Reading a nanobody interface with EthD

The starting design is a nanobody modelled against a helical stretch and a neighbouring strand of the ethyl tert-butyl ether degradation protein EthD. All structures and binding outcomes here are computed, not measured.

Target sequence: MIKVSVLYPNKAGVRFDLSYYCNEHMEIVRECLGAACKGIAVDAAISSDPLQPYCAIGHLFFDSVEVFQQAFAPHAERIMGDLPNFTDSQPLVQISDVLMAP

Starting nanobody: QVQLVESGGALVQPGGSLRLSCAASGFDFSGSIMSWYRQAPGKEREWVAAILAKSGATSYEDSVKGRFTISRDDARNTVYLQMNSLKPEDTAVYYCARLGIEGGRLEIYWGQGTQVTVSS

Computed backbone of the complex, before any changes:
């Protein structure tokens, strides 16, 4: 199992619409990726303190990197093109092995 | 700097064939997912085909399956789209695209496009 983490840097004045992200953007993601995406998790920073490095983090779970790449490539423009509808932050992406989970 | 230069677009008759090329520079081509998109007049740009970097696995939009073939030549930093059994509805500007991670950011880079016209 691997995880694709999308980390939205926190800056003073950053716009991030959590309601849209959870309810609209992630619906686009589910529609596009279908059964290939085994799960979605979204984290919001507990405070608006600018010292927190990220205001929000999205996690997408897949069986393998190849499964992620094959499912995502046809929909990359649609998914990434939706970002301005909820944020002006430029996210960082990390792909990780899930070694332990709750 | 990323550069993607498409070529090979032309006017062809229905049932004809055409091969598009995309010359790439300014990034790790062999590590990148490469795609073809197209935009017909008055329509949104749509994905056509993709080829993964390492496995070379290919995927196609349903309307082009069995007619179009994406391939890559990592030694020449070039991606191709072989288009067979062309139909009038394949008329569009075709764009080469690179999906990659640069400085930790996922980005799509676009070429300038090449015009394909399928008409009698």
């Amino acid at each position: 199992m691997i995880k694709v983490s999308v980390l939205y840097p926190n800056k003073a004045g950053v716009r991030f619409d959590l309601s849209y992200y959870c309810n609209e953007h992630m619906e686009i993601v589910r529609e596009c990726l279908g059964a290939a995406c085994k799960g979605i998790a979204v984290d919001a920073a507990i405070s608006s303190d600018p010292l927190q490095p990220y205001c929000a983090i999205g996690h997408l779970f897949f069986d393998s990197v190849e499964v992620f790449q094959q499912a995502f490539a046809p929909h990359a423009e649609r998914i990434m093109g939706d970002l301005p509808n909820f944020t002006d932050s430029q996210p960082l992406v990390q792909i990780s092995d899930v070694l332990m989970a709750p | 700097q990323v550069q993607l230069v498409e070529s090979g677009g032309a006017l062809v008759q229905p049932g004809g064939s055409l091969r598009l090329s995309c010359a790439a520079s300014g990034f790790d081509f062999s590590g990148s997912i490469m795609s073809w998109y197209r935009q017909a007049p008055g329509k949104e740009r749509e994905w056509v085909a993709a080829i993964l970097a390492k496995s070379g696995a290919t995927s196609y939009e349903d309307s082009v399956k069995g007619r179009f073939t994406i391939s890559r030549d990592d030694a020449r930093n070039t991606v191709y789209l072989q288009m067979n059994s062309l139909k009038p509805e394949d008329t569009a500007v075709y764009y080469c695209a690179r999906l990659g991670i640069e400085g930790g950011r996922l980005e799509i880079y676009w070429g300038q496009g090449t015009q394909v016209t399928v008409s009698s």

Numbering runs sequentially along each chain, not by an antibody scheme, and every mutation is in the binder. In CDR3, L99, L106 and I108 together cover the target's F72, A76, E77 and M80. The binder's G104 forms a backbone-to-backbone hydrogen bond with target V93, while its R105 lies against target Q90 and L92. L52 in CDR2 rests on the target's E66, Q69 and Q70, and I33 in CDR1 also meets Q69. From the framework, W47 contacts target P74, W110 contacts target E77, and R45 forms a salt bridge with that same glutamate. This design is our first lead.

If we swap in L to Y at position 106 and E to Y at position 107, does the binder hold on any differently? Not really; predicted binding is about the same, and the lead stays. Y106 keeps leucine's contacts with target F72 and M80 and also reaches V93, so this hydrophobic patch seems to have room for a ring. Position 107 only grazes target M80 either way.

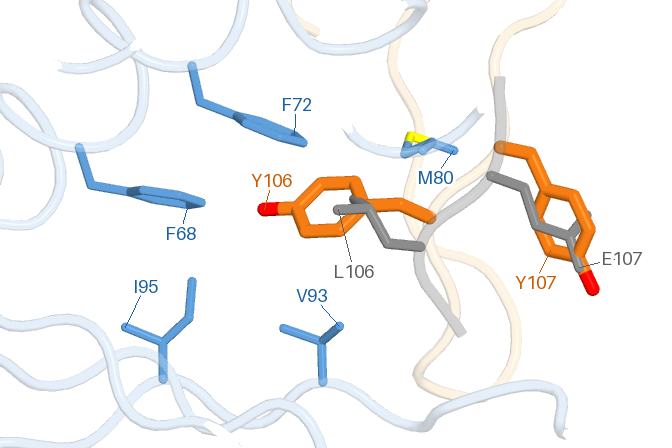
L to Y at position 106 and E to Y at position 107 near target F72, M80 and V93, with old side chains gray, new ones orange and target residues blue. Each close-up shows one of several predicted models, with close polar atoms joined by dashes; the discussion ignores those that don't recur across predictions.

Would ordering R to I at position 105 with I to L at position 108 give us a better binder? Yes, a better one by prediction, and both mutations carry forward. I105 keeps the contact with target Q90 but gives up L92, while L108 covers target A76, E77 and M80 just as isoleucine does. These contacts do not explain the gain, and neither mutation can claim it alone.

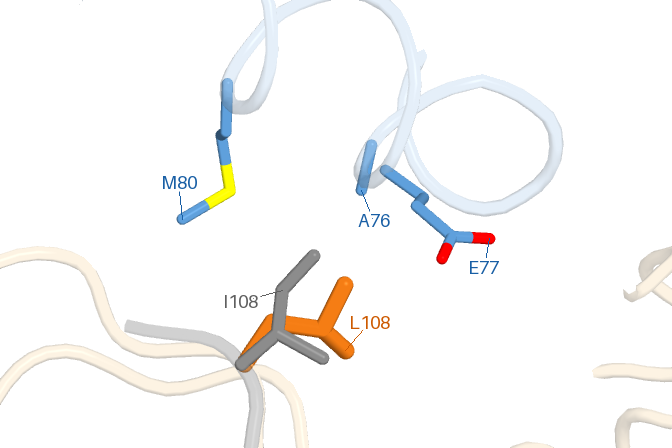
I to L at position 108, beside target A76, E77 and M80.

Can a variant with A to N at position 57 and L to M at position 99 out-bind the current lead? No, it is predicted to fall far short. N57 in CDR2 gains a hydrogen bond to target E66, and the binder's S55 and Y37 gain bonds too. M99 keeps target F72 but trades A76 for A73. Branched leucine may fit this helix better than the longer methionine, in a way the added bonds cannot make up for.

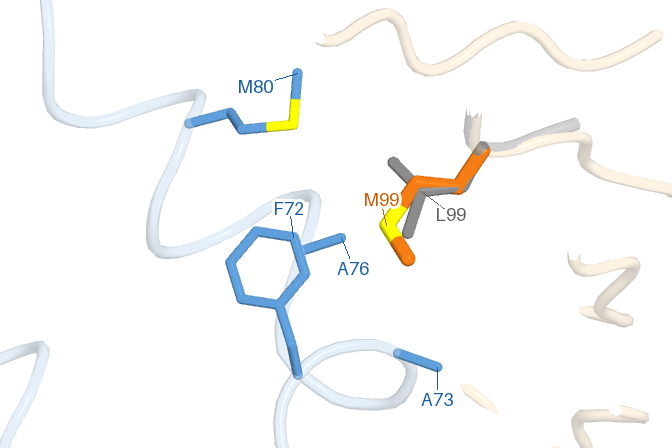
L to M at position 99, beside target F72, A73, A76 and M80.

How do A to P at position 53 and I to L at position 101 affect the binder? The variant is predicted to outperform the current lead, and replaces it. L101 in CDR3 settles against target V93 and I95, which isoleucine only brushes. P53 makes slight contact with target Q69, where alanine has no lasting contact. Closer hydrophobic packing on the strand could help, as could a stiffer CDR2.

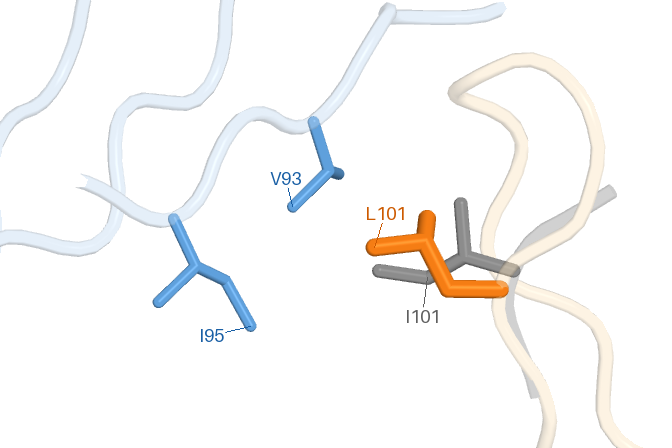
I to L at position 101, beside target V93 and I95.

Do S to T at position 55 and L to N at position 99 improve the fit at the interface? No, computed binding worsens sharply. Position 55 in CDR2 stays at the fringe of target E66. N99 keeps target A76 but loses F72, and its neighbours rearrange: binder L106 also leaves F72, while binder L101 shifts from target I95 to F68 and F72. A polar amide is probably a poor partner for that aromatic surface.

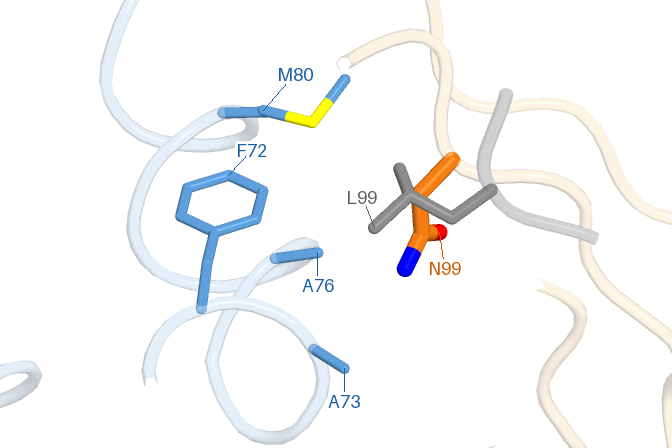
L to N at position 99, beside target F72, A73, A76 and M80.

Would T to P at position 58 with I to R at position 105 make binding weaker or stronger? Probably neither; the prediction is roughly equal, so the lead stands. In CDR2, a glancing contact with target Q70 becomes a hydrogen bond from the backbone of P58. R105 bonds to the backbone of target Q90 and regains L92, but binder L101 loses target I95. These changes may offset one another.

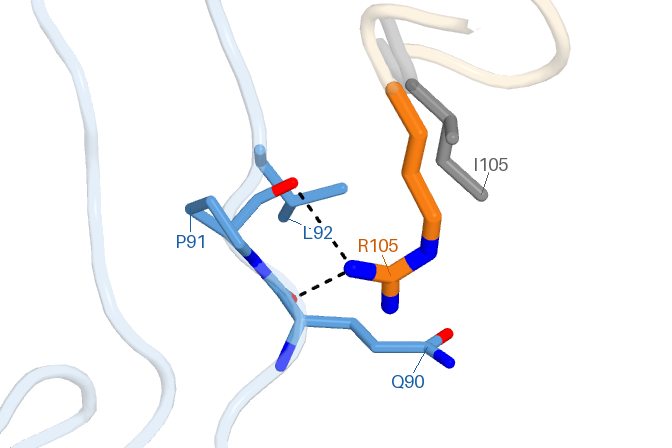
I to R at position 105, beside target Q90, P91 and L92.

If we put in A to K at position 57 and L to I at position 101, does the grip change? Not appreciably in the model, and neither mutation is kept. The longer K57 lies against target Q70, which alanine hardly reaches. I101 now contacts target V93 and I95 as leucine does, suggesting that either hydrophobic side chain can serve in this setting.

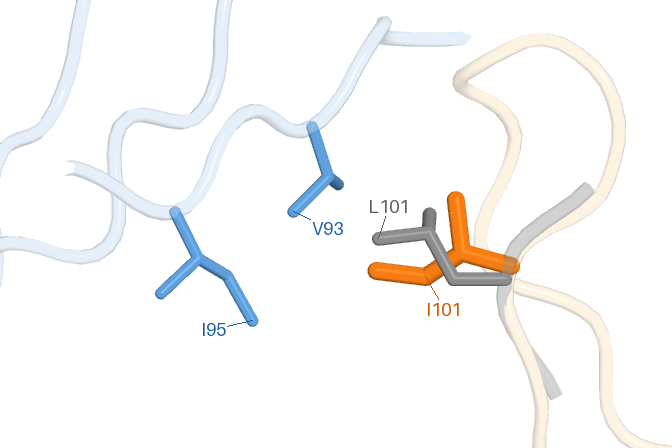
L to I at position 101, beside target V93 and I95.

Would we get a better binder by ordering L to A at position 52 with S to K at position 55? No, the prediction is a much worse one. L52 spans target E66, Q69 and Q70, whereas neither A52 nor K55 keeps a stable contact. Alanine is probably too short to cover the carbon-rich stems of those polar residues, and the lysine finds no salt bridge with E66.

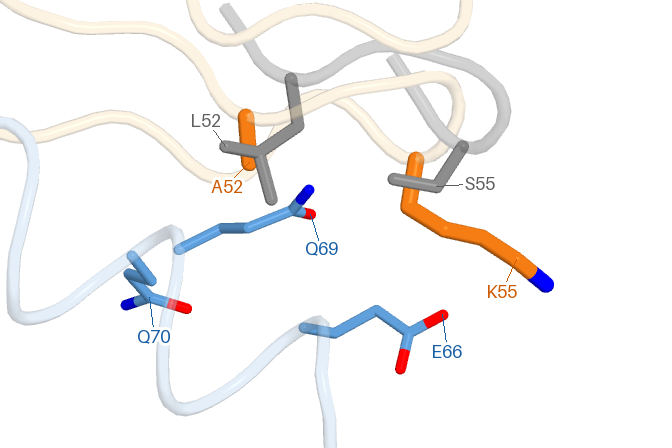
L to A at position 52 and S to K at position 55, near target E66, Q69 and Q70.

Can L to Q at position 52 with G to V at position 103 beat the current lead? No, its predicted binding falls far behind. In the lead, L52 rests on the target helix and G103 in CDR3 skims target L92. The variant cannot be placed reliably on the target, so there are no new contacts to interpret. Losing either leucine's packing or glycine's flexibility could be responsible.

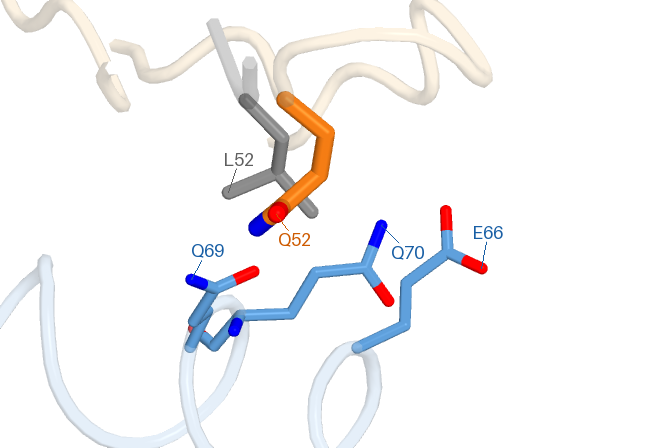
L to Q at position 52, with target E66, Q69 and Q70.

How does a variant with S to G at position 55 and L to V at position 106 compare with the current lead? It is expected to underperform by a wide margin. V106 touches target M80 and V93 but no longer F72, and G55 has no lasting contact. Binder L101 also comes off target V93 and I95, and binder L108 off target A76. Valine may be too short to anchor CDR3 here.

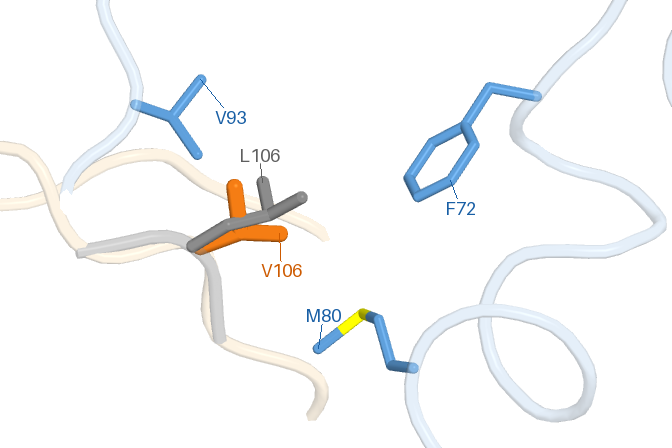
L to V at position 106, beside target F72, M80 and V93.

Do A to M at position 50 and S to Y at position 55 make the two surfaces more complementary? No, modelled binding gets much worse. A50 in CDR2 lightly touches target A73, while the larger M50 presses on target Q70, and Y55 finds no steady partner. Binder L108 also loses target A76 and M80, so added bulk in CDR2 may disturb how CDR3 sits.

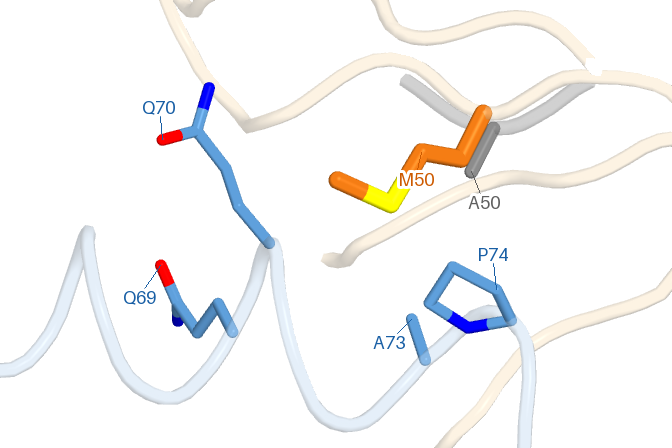
A to M at position 50, beside target Q69, Q70, A73 and P74.

Would L to E at position 99 with G to W at position 104 weaken binding or strengthen it? The prediction is far weaker, and the binder sits differently. E99 leaves target F72 and A76 and ends up against target E66, another negative charge. W104 contacts target F68, F72, M80 and V93, but its backbone bonds to target Q69 instead of V93. The charge, the bulky ring or both could be displacing the binder.

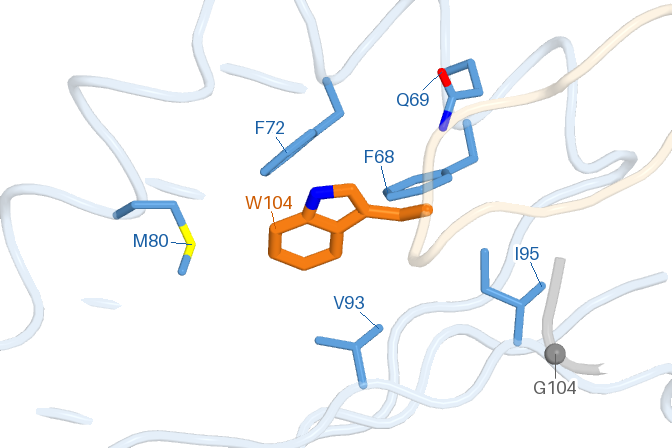
G to W at position 104 near target F68, Q69, F72, M80 and V93, with the old binder overlaid on the new pose.

If we swap in I to Q at position 33 and T to L at position 58, does the binder hold on differently? Yes, it is predicted to lose much of its hold. I33 sits against target Q69, whereas Q33 only skims Q69 and A73, and position 58 stays marginal to target Q70. The binder's Y37 and W47 pick up target A73, but its L99 loses target A76. Isoleucine may help seat the loops on the helix.

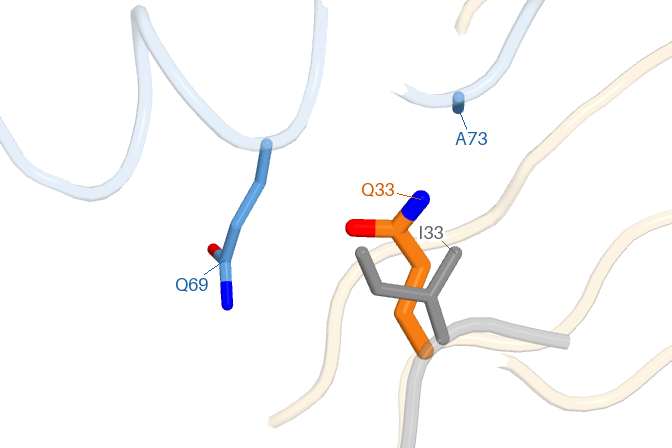
I to Q at position 33, beside target Q69 and A73.

Would ordering E to Q at position 107 with L to I at position 108 give us a better binder than we have now? Yes, a better one in the model, and it becomes the current lead. Position 107 still grazes target M80, and position 108 still covers target A76, E77 and M80, so the local contacts leave the gain unexplained. Removing a negative charge near an acidic part of the target might help, as might a hydrogen bond that appears between binder S55 and target E66.

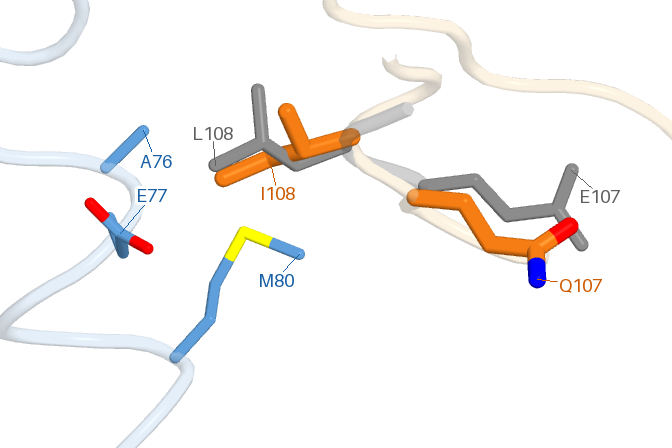
E to Q at position 107 and L to I at position 108, near target A76, E77 and M80.

Can L to Q at position 52 with S to T at position 59 out-bind the current lead? No, it falls far short in the prediction. Q52 hydrogen-bonds to the backbone of target E66 but no longer covers Q69 or Q70. T59 in CDR2 moves against target Q70 and binder Y37 bonds to target A73, while binder L99 loses target A76. Every variant that replaces L52 fares much worse, which suggests that its broad nonpolar contact matters more than an added hydrogen bond.

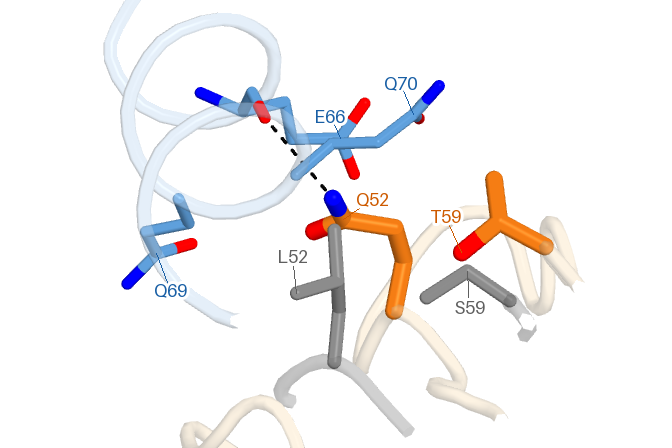
L to Q at position 52 and S to T at position 59, near target E66, Q69 and Q70.

What do Q to L at position 107 and I to L at position 108 do to the binder? The variant is predicted to underperform the current lead, so neither is kept. Both positions retain their contacts, and binder L99 even adds target M80, so the contacts do not account for the drop. A polar residue may suit the peripheral position 107, or isoleucine's shape may suit position 108.

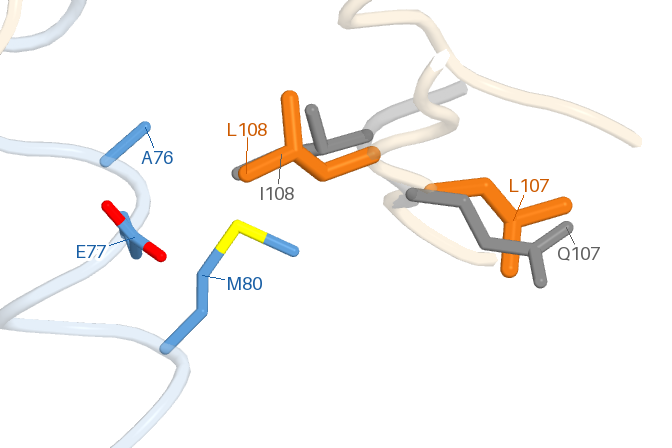
Q to L at position 107 and I to L at position 108, near target A76, E77 and M80.

The best design overall carries A to P at position 53, I to L at position 101, R to I at position 105 and E to Q at position 107, with position 108 back at isoleucine. Its predicted binding is far better than the start's, and its interface is modelled with confidence.

Final nanobody: QVQLVESGGALVQPGGSLRLSCAASGFDFSGSIMSWYRQAPGKEREWVAAILPKSGATSYEDSVKGRFTISRDDARNTVYLQMNSLKPEDTAVYYCARLGLEGGILQIYWGQGTQVTVSS

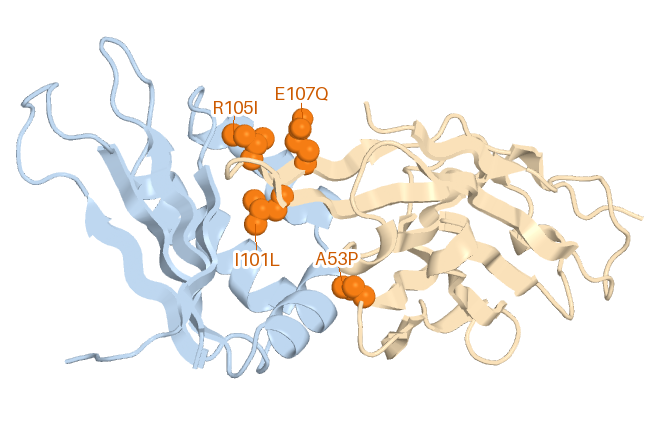
The final complex, with the target pale blue, the binder pale orange and side chains that differ from the start as orange spheres.

Against this face of EthD, the predictions favor branched hydrophobic side chains along the helix, although paired mutations make each assignment an inference. In the binder, that means leucine at 52 over target E66, Q69 and Q70, isoleucine at 33 on Q69, leucine at 99 on F72 and A76, and isoleucine, or perhaps leucine, at 108 on A76, E77 and M80. Position 106 needs enough reach for target F72, as leucine and tyrosine have. At the strand, leucine or isoleucine at 101 meets target V93, and glycine at 104 keeps the backbone bond. Position 105 accepts isoleucine or arginine, and the framework's R45, W47 and W110 complete the interface.

The predictions disfavor shrinking binder positions 52 or 106, placing polar residues at 33, 52 or 99, using methionine at 99, and adding bulk at 50 or 104. Serine is the safest choice at 55, and extra hydrogen bonds are seldom worth giving up nonpolar contact with the target helix.